Q: How does a protein grip an exposed strand when the surface around it mixes acidic and greasy side chains? That is the problem for this 79-residue minibinder against a bacterial DUF669 domain-containing protein.

Target: MTAFKVDYNEAQDFGAVPDGDYEVIIFNVTEDASKGGTEFINFDMVIRNDIKQPRQNSHLFHRVWKSKETGKYNRGMIMSLAKSFGLPDGKEYQSFENFLEDFAMRPAKVKVKNEQSEYNGKTYDNTNIKKFETTKFPELQHQWKKSNAEKSVNSSPAFDISDNDLPF

Starting binder: SISEVVELELGRDYSLDGRFEARLTQLLPNIQQLRLRRNDGRSYVLNLIIDPDEPPSVQRVPGAAVRAEPDGRVFVFVE

Structure prediction before any mutation:
């Protein structure tokens, strides 16, 4: 019986999730608004721990913003996310909130790229999800960690985002 | 300061302090889901992990905190 096991996934990370492909699972979905009032959906997901990959249990965030021109989310982007996370084709929902509920615990494959952006003369390092695809591993054995709940609440960028902080 | 504390029953709709609508559902024996809708239209869909061998977990959203007990009871604290 091992009294102590080294687990690199529990180490405090000093760098971003490396570029590459990852299998992820939705932790939380929230709607919020920036300080400037522009509304968005935040998809909070974690890198699955039931598949051998780097940075298991680390959070990744993806935001979908309402268009300033239309005041609405881009339908094509939303449907692409629904397809990638495996929401059933043709399923009807009684509300947008019920639609967002259906993302919970659904897996997908994502492509991560770390990119720099410039805003107001400052350079920012961003961990971006460049592509969402249907999972290669639809059977779920992911073991949720309570530390994910603490990291999600304490590290959510939705609390401090303004329209002026967006690189795109 | 806390203005209201409510223990949520599975499958019931709640109106909390006139500021939130809440509904708790059970997805799996060890995971419950809370939908929390604020009166300004913002929505929060939170997975609540239930583990009888671990301390209660707490998640925060603007205006409220959610506490999930190891035995599956869920409390919402309106701030």
């Amino acid at each position: 019986m091992t009294a102590f096991k080294v687990d690199y996934n529990e180490a405090q990370d000093f760098g971003a999730v490396p570029d590459g492909d990852y299998e992820v699972i939705i932790f939380n979905v929230t709607e919020d608004a920036s300080k400037g009032g522009t509304e968005f959906i935040n998809f909070d997901m974690v890198i699955r721990n039931d598949i051998k990959q780097p940075r298991q249990n680390s959070h990744l965030f993806h935001r979908v913003w309402k268009s300033k021109e239309t005041g609405k989310y881009n339908r094509g982007m939303i449907m692409s996310l629904a397809k990638s996370f495996g929401l059933p084709d043709g399923k009807e929902y009684q509300s947008f909130e019920n639609f967002l509920e259906d993302f919970a615990m659904r897996p997908a494959k994502v492509k991560v790229k770390n990119e720099q952006s410039e805003y107001n003369g400052k350079t920012y390092d961003n961990t971006n999800i460049k592509k969402f695809e249907t999972t290669k591993f639809p059977e779920l054995q992911h073991q949720w960690k309570k530390s994910n709940a603490e990291k999600s609440v304490n590290s959510s960028p939705a609390f401090d985002i303004s329209d002026n902080d967006l690189p795109f | 300061s806390i203005s209201e504390v409510v223990e949520l029953e599975l499958g019931r709709d709640y109106s909390l302090d006139g500021r939130f609508e809440a509904r708790l559902t059970q997805l799996l024996p060890n995971i419950q889901q809370l939908r929390l809708r604020r009166n300004d239209g913002r929505s929060y869909v939170l997975n609540l992990i239930i583990d009888p061998d671990e301390p209660p977990s707490v998640q925060r959203v603007p205006g409220a905190a959610v506490r999930a007990e190891p035995d599956g009871r869920v409390f919402v604290f309106v701030e």

A: It has to satisfy backbone hydrogen bonds while accommodating both kinds of side chain. Every structure here, and every gain, loss or tie, is computed rather than measured. Edits are always to the binder, and each design is built on and compared with the baseline, the best design so far.

Q: Is S to N at position 57 bad news for binding?

A: Yes, predicted binding falls sharply. Binder S57 rests against target K146, and with asparagine the binder has no reliable placement. The larger amide may fit poorly there.

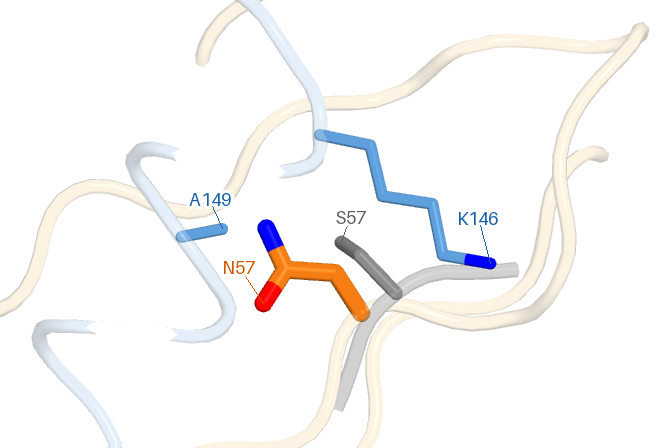
S to N at position 57 near target K146 and A149, with the old side chain gray, the new one orange and target residues blue. Throughout, dashed lines are the polar contacts of just the one model drawn; the discussion ignores those that don't recur across predictions.

Q: V to Y at position 58 with R to V at position 60: good idea or bad?

A: Bad; predicted binding drops. Binder V58 has no lasting target contact and R60 only grazes target V153. The variant's placement is uncertain, and these contacts don't explain the loss.

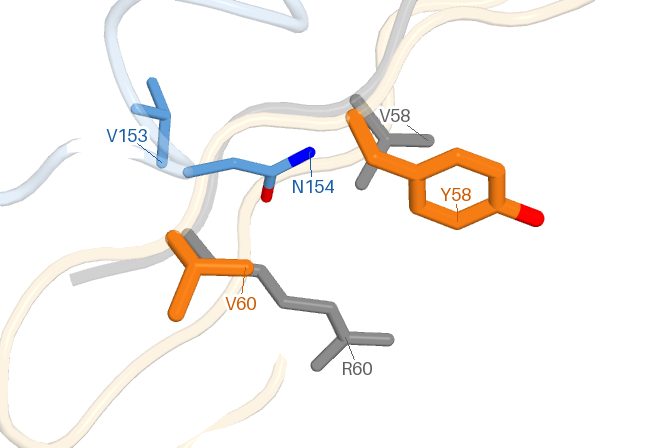
V to Y at position 58 and R to V at position 60, with target V153 and N154.

Q: How do Y to R at position 44 and Q to Y at position 59 alter recognition?

A: Modelled recognition worsens greatly. In the baseline, binder Y44 lies on target T30, while Q59 hydrogen-bonds to target N28 and touches target A149. No convincing complex emerges, and either edit could be responsible.

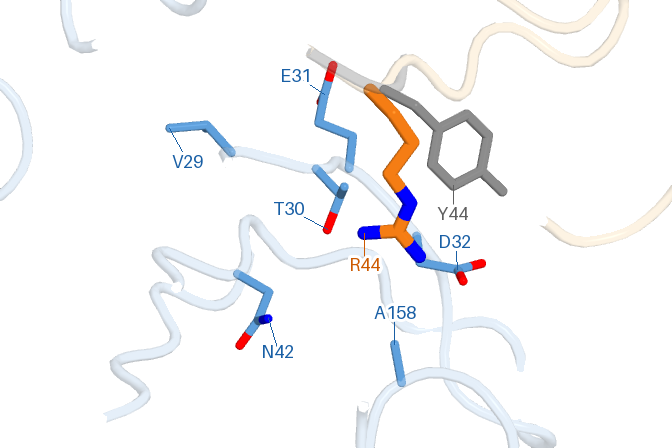
Y to R at position 44, overlaid on the baseline pose near target T30, E31 and D32.

Q: Does the design with L to M at position 46 bind less well than the baseline?

A: Yes, far less well in the prediction. Binder L46 sits against target N28, and methionine leaves the docking uncertain. Both are hydrophobic, so leucine's branched shape may matter.

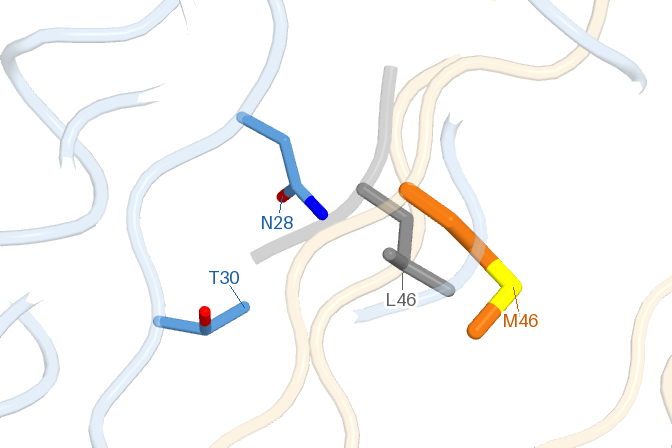
L to M at position 46, with target N28 and T30.

Q: Is it bad news to combine R to H at position 37 with L to F at position 46?

A: Yes, expected binding is much weaker, with no dependable pose. Binder R37 forms a salt bridge with target E97 that a shorter, mostly neutral histidine would struggle to replace. Phenylalanine might also crowd target N28, but the effects can't be separated.

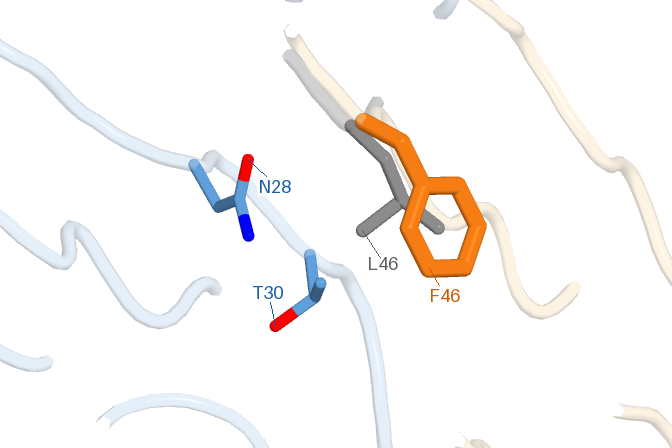
L to F at position 46, overlaid on the baseline pose near target N28 and T30.

Q: I to V at position 31: good idea or bad?

A: Bad; computed binding drops steeply. Binder I31 nestles against target M105 and W144, and valine gives no trustworthy pose. This hydrophobic patch may need a close fit that valine, one carbon smaller, cannot supply.

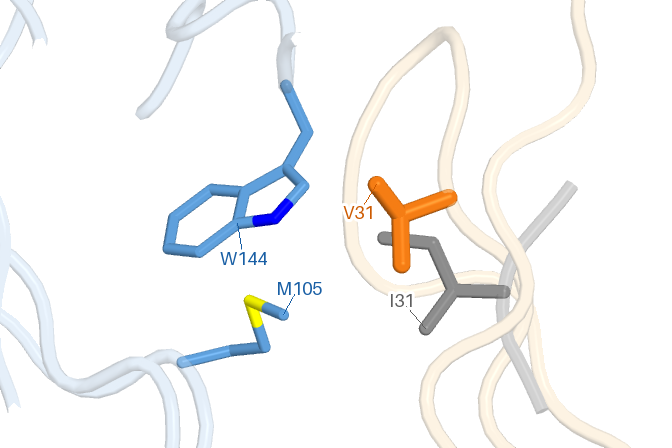
I to V at position 31, with target M105 and W144.

Q: How does L to S at position 10 alter recognition?

A: Predicted recognition worsens greatly, and the binder's placement is unresolved. Binder L10 is in a loop with no lasting hold on the target, so the interface offers no explanation. It may support the binder's own fold. The starting binder remains the baseline.

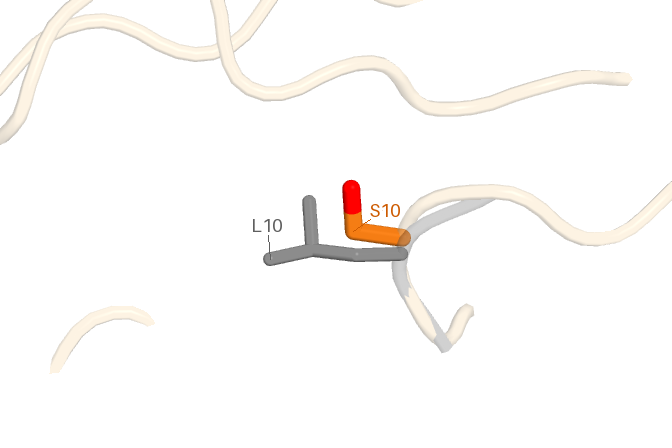
L to S at position 10, overlaid on the baseline pose, with no target residue near enough to draw.

Q: Does Q to W at position 59 make it bind less well?

A: Yes, much less well by prediction, with no settled placement. Binder Q59 offers target N28 a hydrogen bond and touches target A149. A bulky indole probably cannot reproduce that fit, consistent with the earlier design carrying tyrosine here.

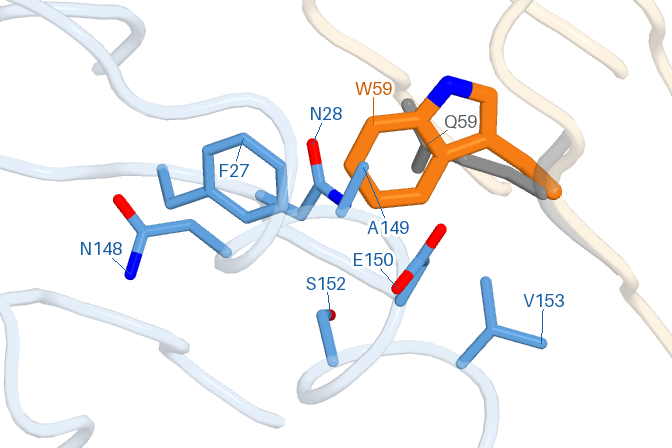
Q to W at position 59, overlaid on the baseline pose near target F27, N28 and A149.

Q: Is S to I at position 43 bad news?

A: No, it's very good news for predicted binding, and this becomes the baseline. Binder S43 pairs backbone to backbone with target E31 and touches target E97. Isoleucine keeps both, adds a hydrogen bond from its backbone to E31, and reaches target F96 and L100. Covering those hydrophobic helix residues plausibly drives the gain.

Elsewhere, binder Q33 meets target E101 and binder N47 meets target M105. Binder L28 leaves M105, R35 loses its salt bridge to E101, and Q59 leaves target A149.

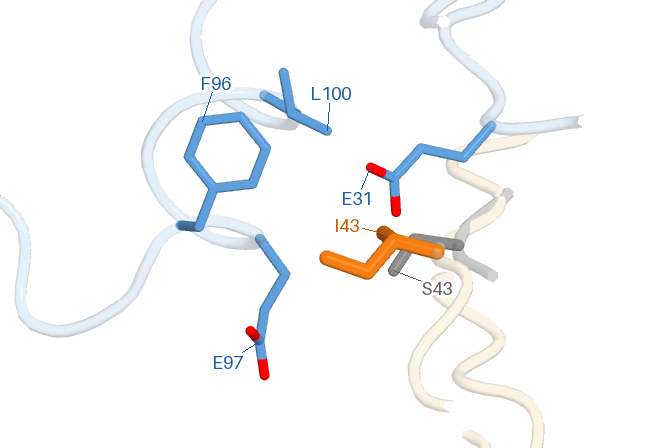
S to I at position 43, with target E31, F96, E97 and L100.

Q: I to R at position 43 with N to Y at position 47: good idea or bad?

A: Bad; predicted affinity plunges, and no reliable complex appears. Arginine would put charge where isoleucine covers target F96 and L100. Tyrosine removes the binder amide that hydrogen-bonds to the backbone of target F27. Either could hurt.

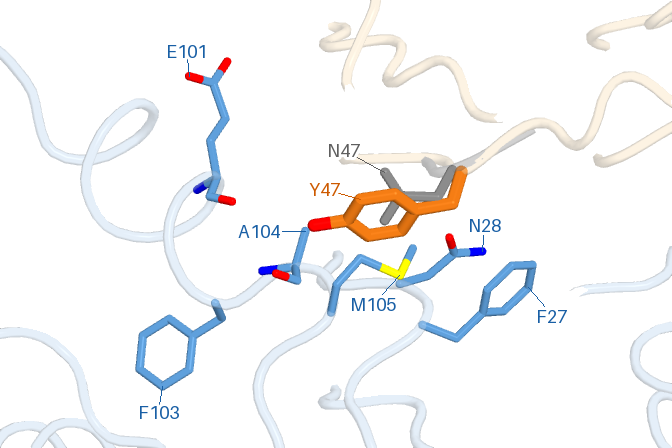
N to Y at position 47, overlaid on the baseline pose near target F27, N28 and M105.

Q: How do I to K at position 43 and L to N at position 46 alter recognition?

A: Modelled recognition is far worse, and the pose is uncertain. Both edits make hydrophobic side chains polar, one beside target F96 and L100, the other on target N28. Lost packing is a likely cause, though neither edit is isolated.

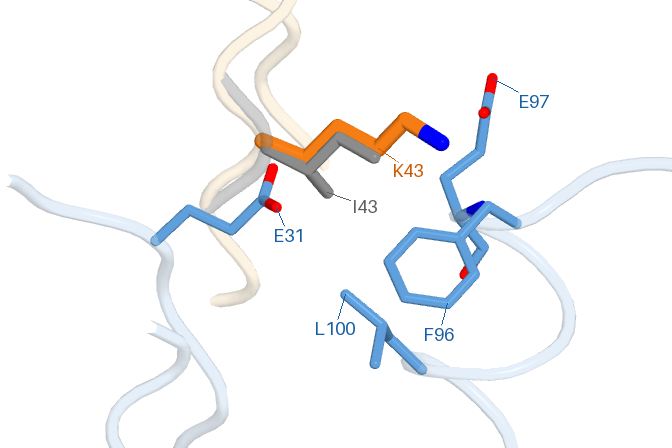
I to K at position 43, overlaid on the baseline pose near target E31, F96, E97 and L100.

Q: With I to Y at position 31 and R to H at position 35, does it bind less well?

A: Yes, it is expected to bind far less well. Binder Y31 keeps target M105 but loses target W144. Binder H35 hydrogen-bonds to target E101 but lacks arginine's salt bridge to target E97. Binder I49 also leaves target F27, so both packing and charge pairing may suffer.

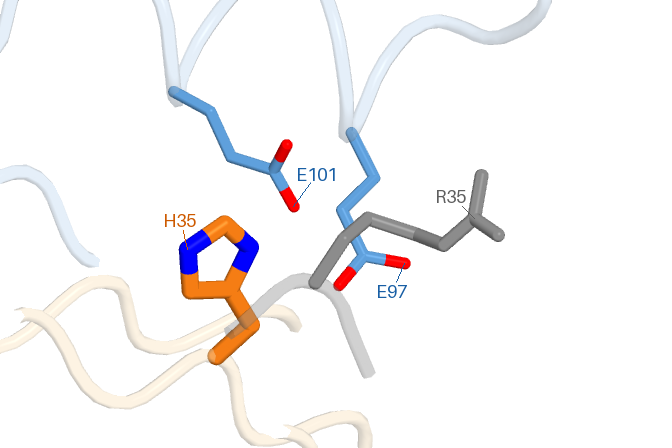
R to H at position 35, with target E97 and E101.

Q: Are L to F at position 27 and R to H at position 42 bad news?

A: Yes, predicted binding weakens. Binder F27 keeps target M105 and adds target A104. Binder H42 trades salt bridges with target D32 and E39 for packing on D32 and a hydrogen bond to E39. The contacts don't reveal which edit is costly.

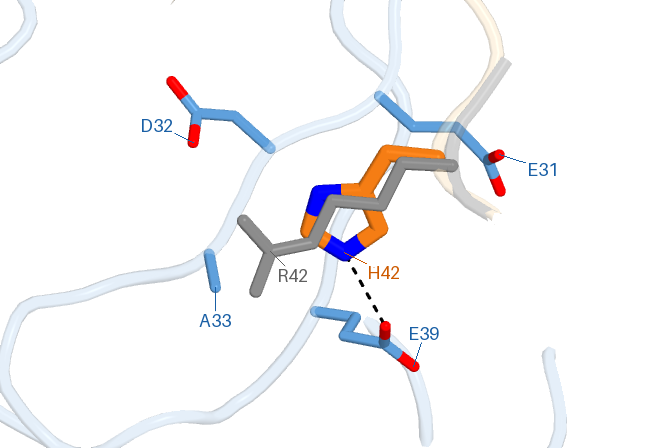
R to H at position 42, with target E31, D32 and E39.

Q: R to Q at position 37 with E to R at position 54: good idea or bad?

A: Bad; computed binding drops a long way. Binder Q37 only brushes target E97, losing the salt bridge. Binder R54 loses glutamate's hydrogen bond to target S147 and sets a positive charge against target K146. Both plausibly worsen the charge match.

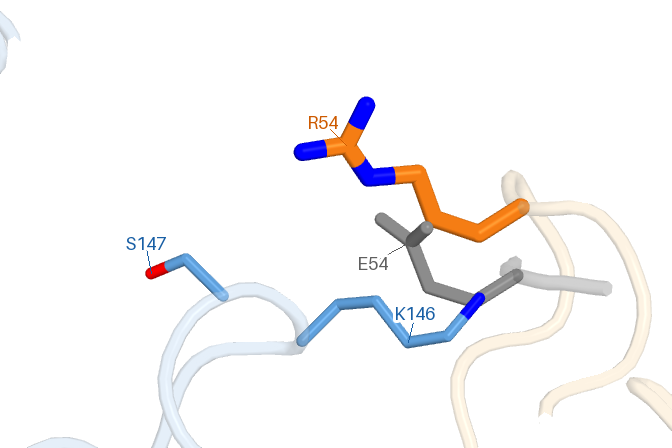
E to R at position 54, with target K146 and S147.

Q: How do R to L at position 42 and Y to F at position 44 alter recognition?

A: Predicted recognition improves greatly, and both edits join the baseline. Binder L42 lies against target E31, D32 and E39 without arginine's salt bridges. Binder F44 stays on target T30, minus the hydroxyl. Less polar side chains may be cheaper to bury here, but neither edit can take the credit alone.

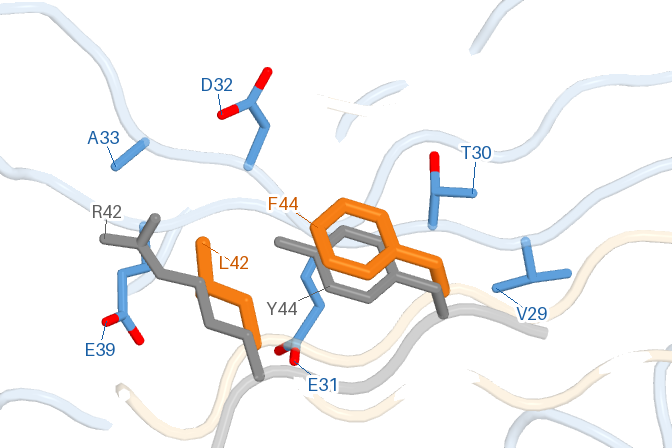
R to L at position 42 and Y to F at position 44, with target T30, E31, D32 and E39.

Q: Does F to V at position 77 make it bind less well?

A: No, about as well in the prediction, and the baseline stays. Binder F77 touches target L166 and P167, while valine reaches only P167. That contact with the target's tail seems to matter little.

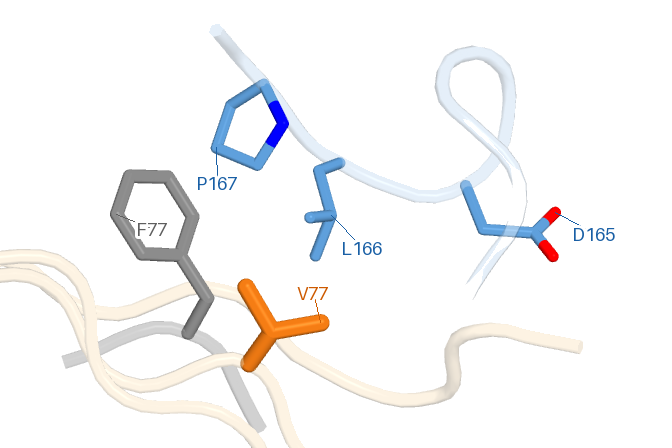
F to V at position 77, with target D165, L166 and P167.

Q: Is R to Y at position 60 bad news?

A: Neither good nor bad: predicted binding is about level, so the edit isn't kept. Binder R60 has no steady partner, whereas tyrosine touches target I161 and S162 and hydrogen-bonds to target D163. Other tail contacts appear too, without evident benefit.

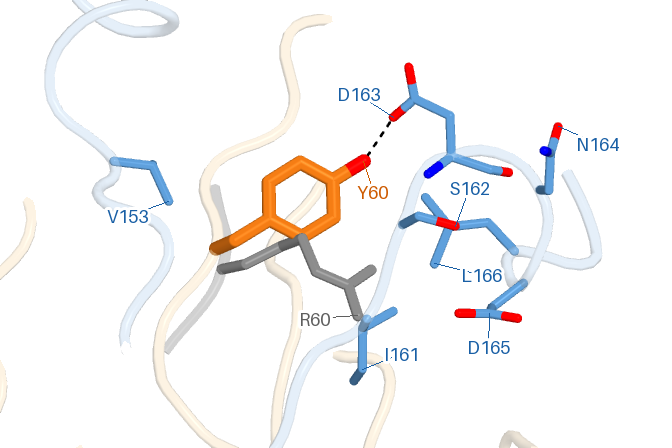
R to Y at position 60, with target I161, S162 and D163.

Q: Which design comes out best overall?

A: The one carrying S to I at position 43, R to L at position 42 and Y to F at position 44. It is predicted to bind far better than the start, with a confidently modelled interface.

Its sequence: SISEVVELELGRDYSLDGRFEARLTQLLPNIQQLRLRRNDGLIFVLNLIIDPDEPPSVQRVPGAAVRAEPDGRVFVFVE

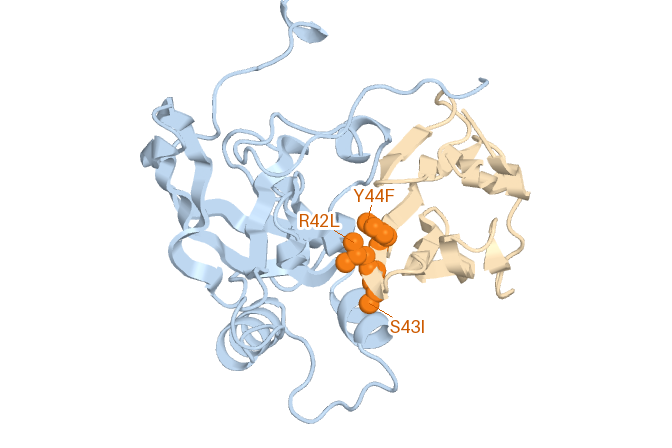
The final complex, with the target pale blue, the binder pale orange and side chains that differ from the start as orange spheres.

Q: So what does this target want from a binder?

A: The predictions favor a strand whose positions 43 and 45 pair with the backbones of target E31 and V29. Along it, they favor isoleucine at 43 reaching target L100, leucine at 42 together with phenylalanine at 44, leucine at 46, and asparagine at 47 bonding to target F27.

Around that strand, they favor keeping binder I31 on target M105 and W144, binder R35 and R37 facing target E97 and E101, binder E54 and small S57 by target K146, and binder Q59 by target N28. Support for positions 35, 37, 47 and 54 comes only from paired edits.

They argue against positive charge at 43, also seen only in pairs, and against reshaping 31 or 46, large rings at 59, and serine in place of binder L10. Extra contacts with the target's tail bring no clear predicted gain.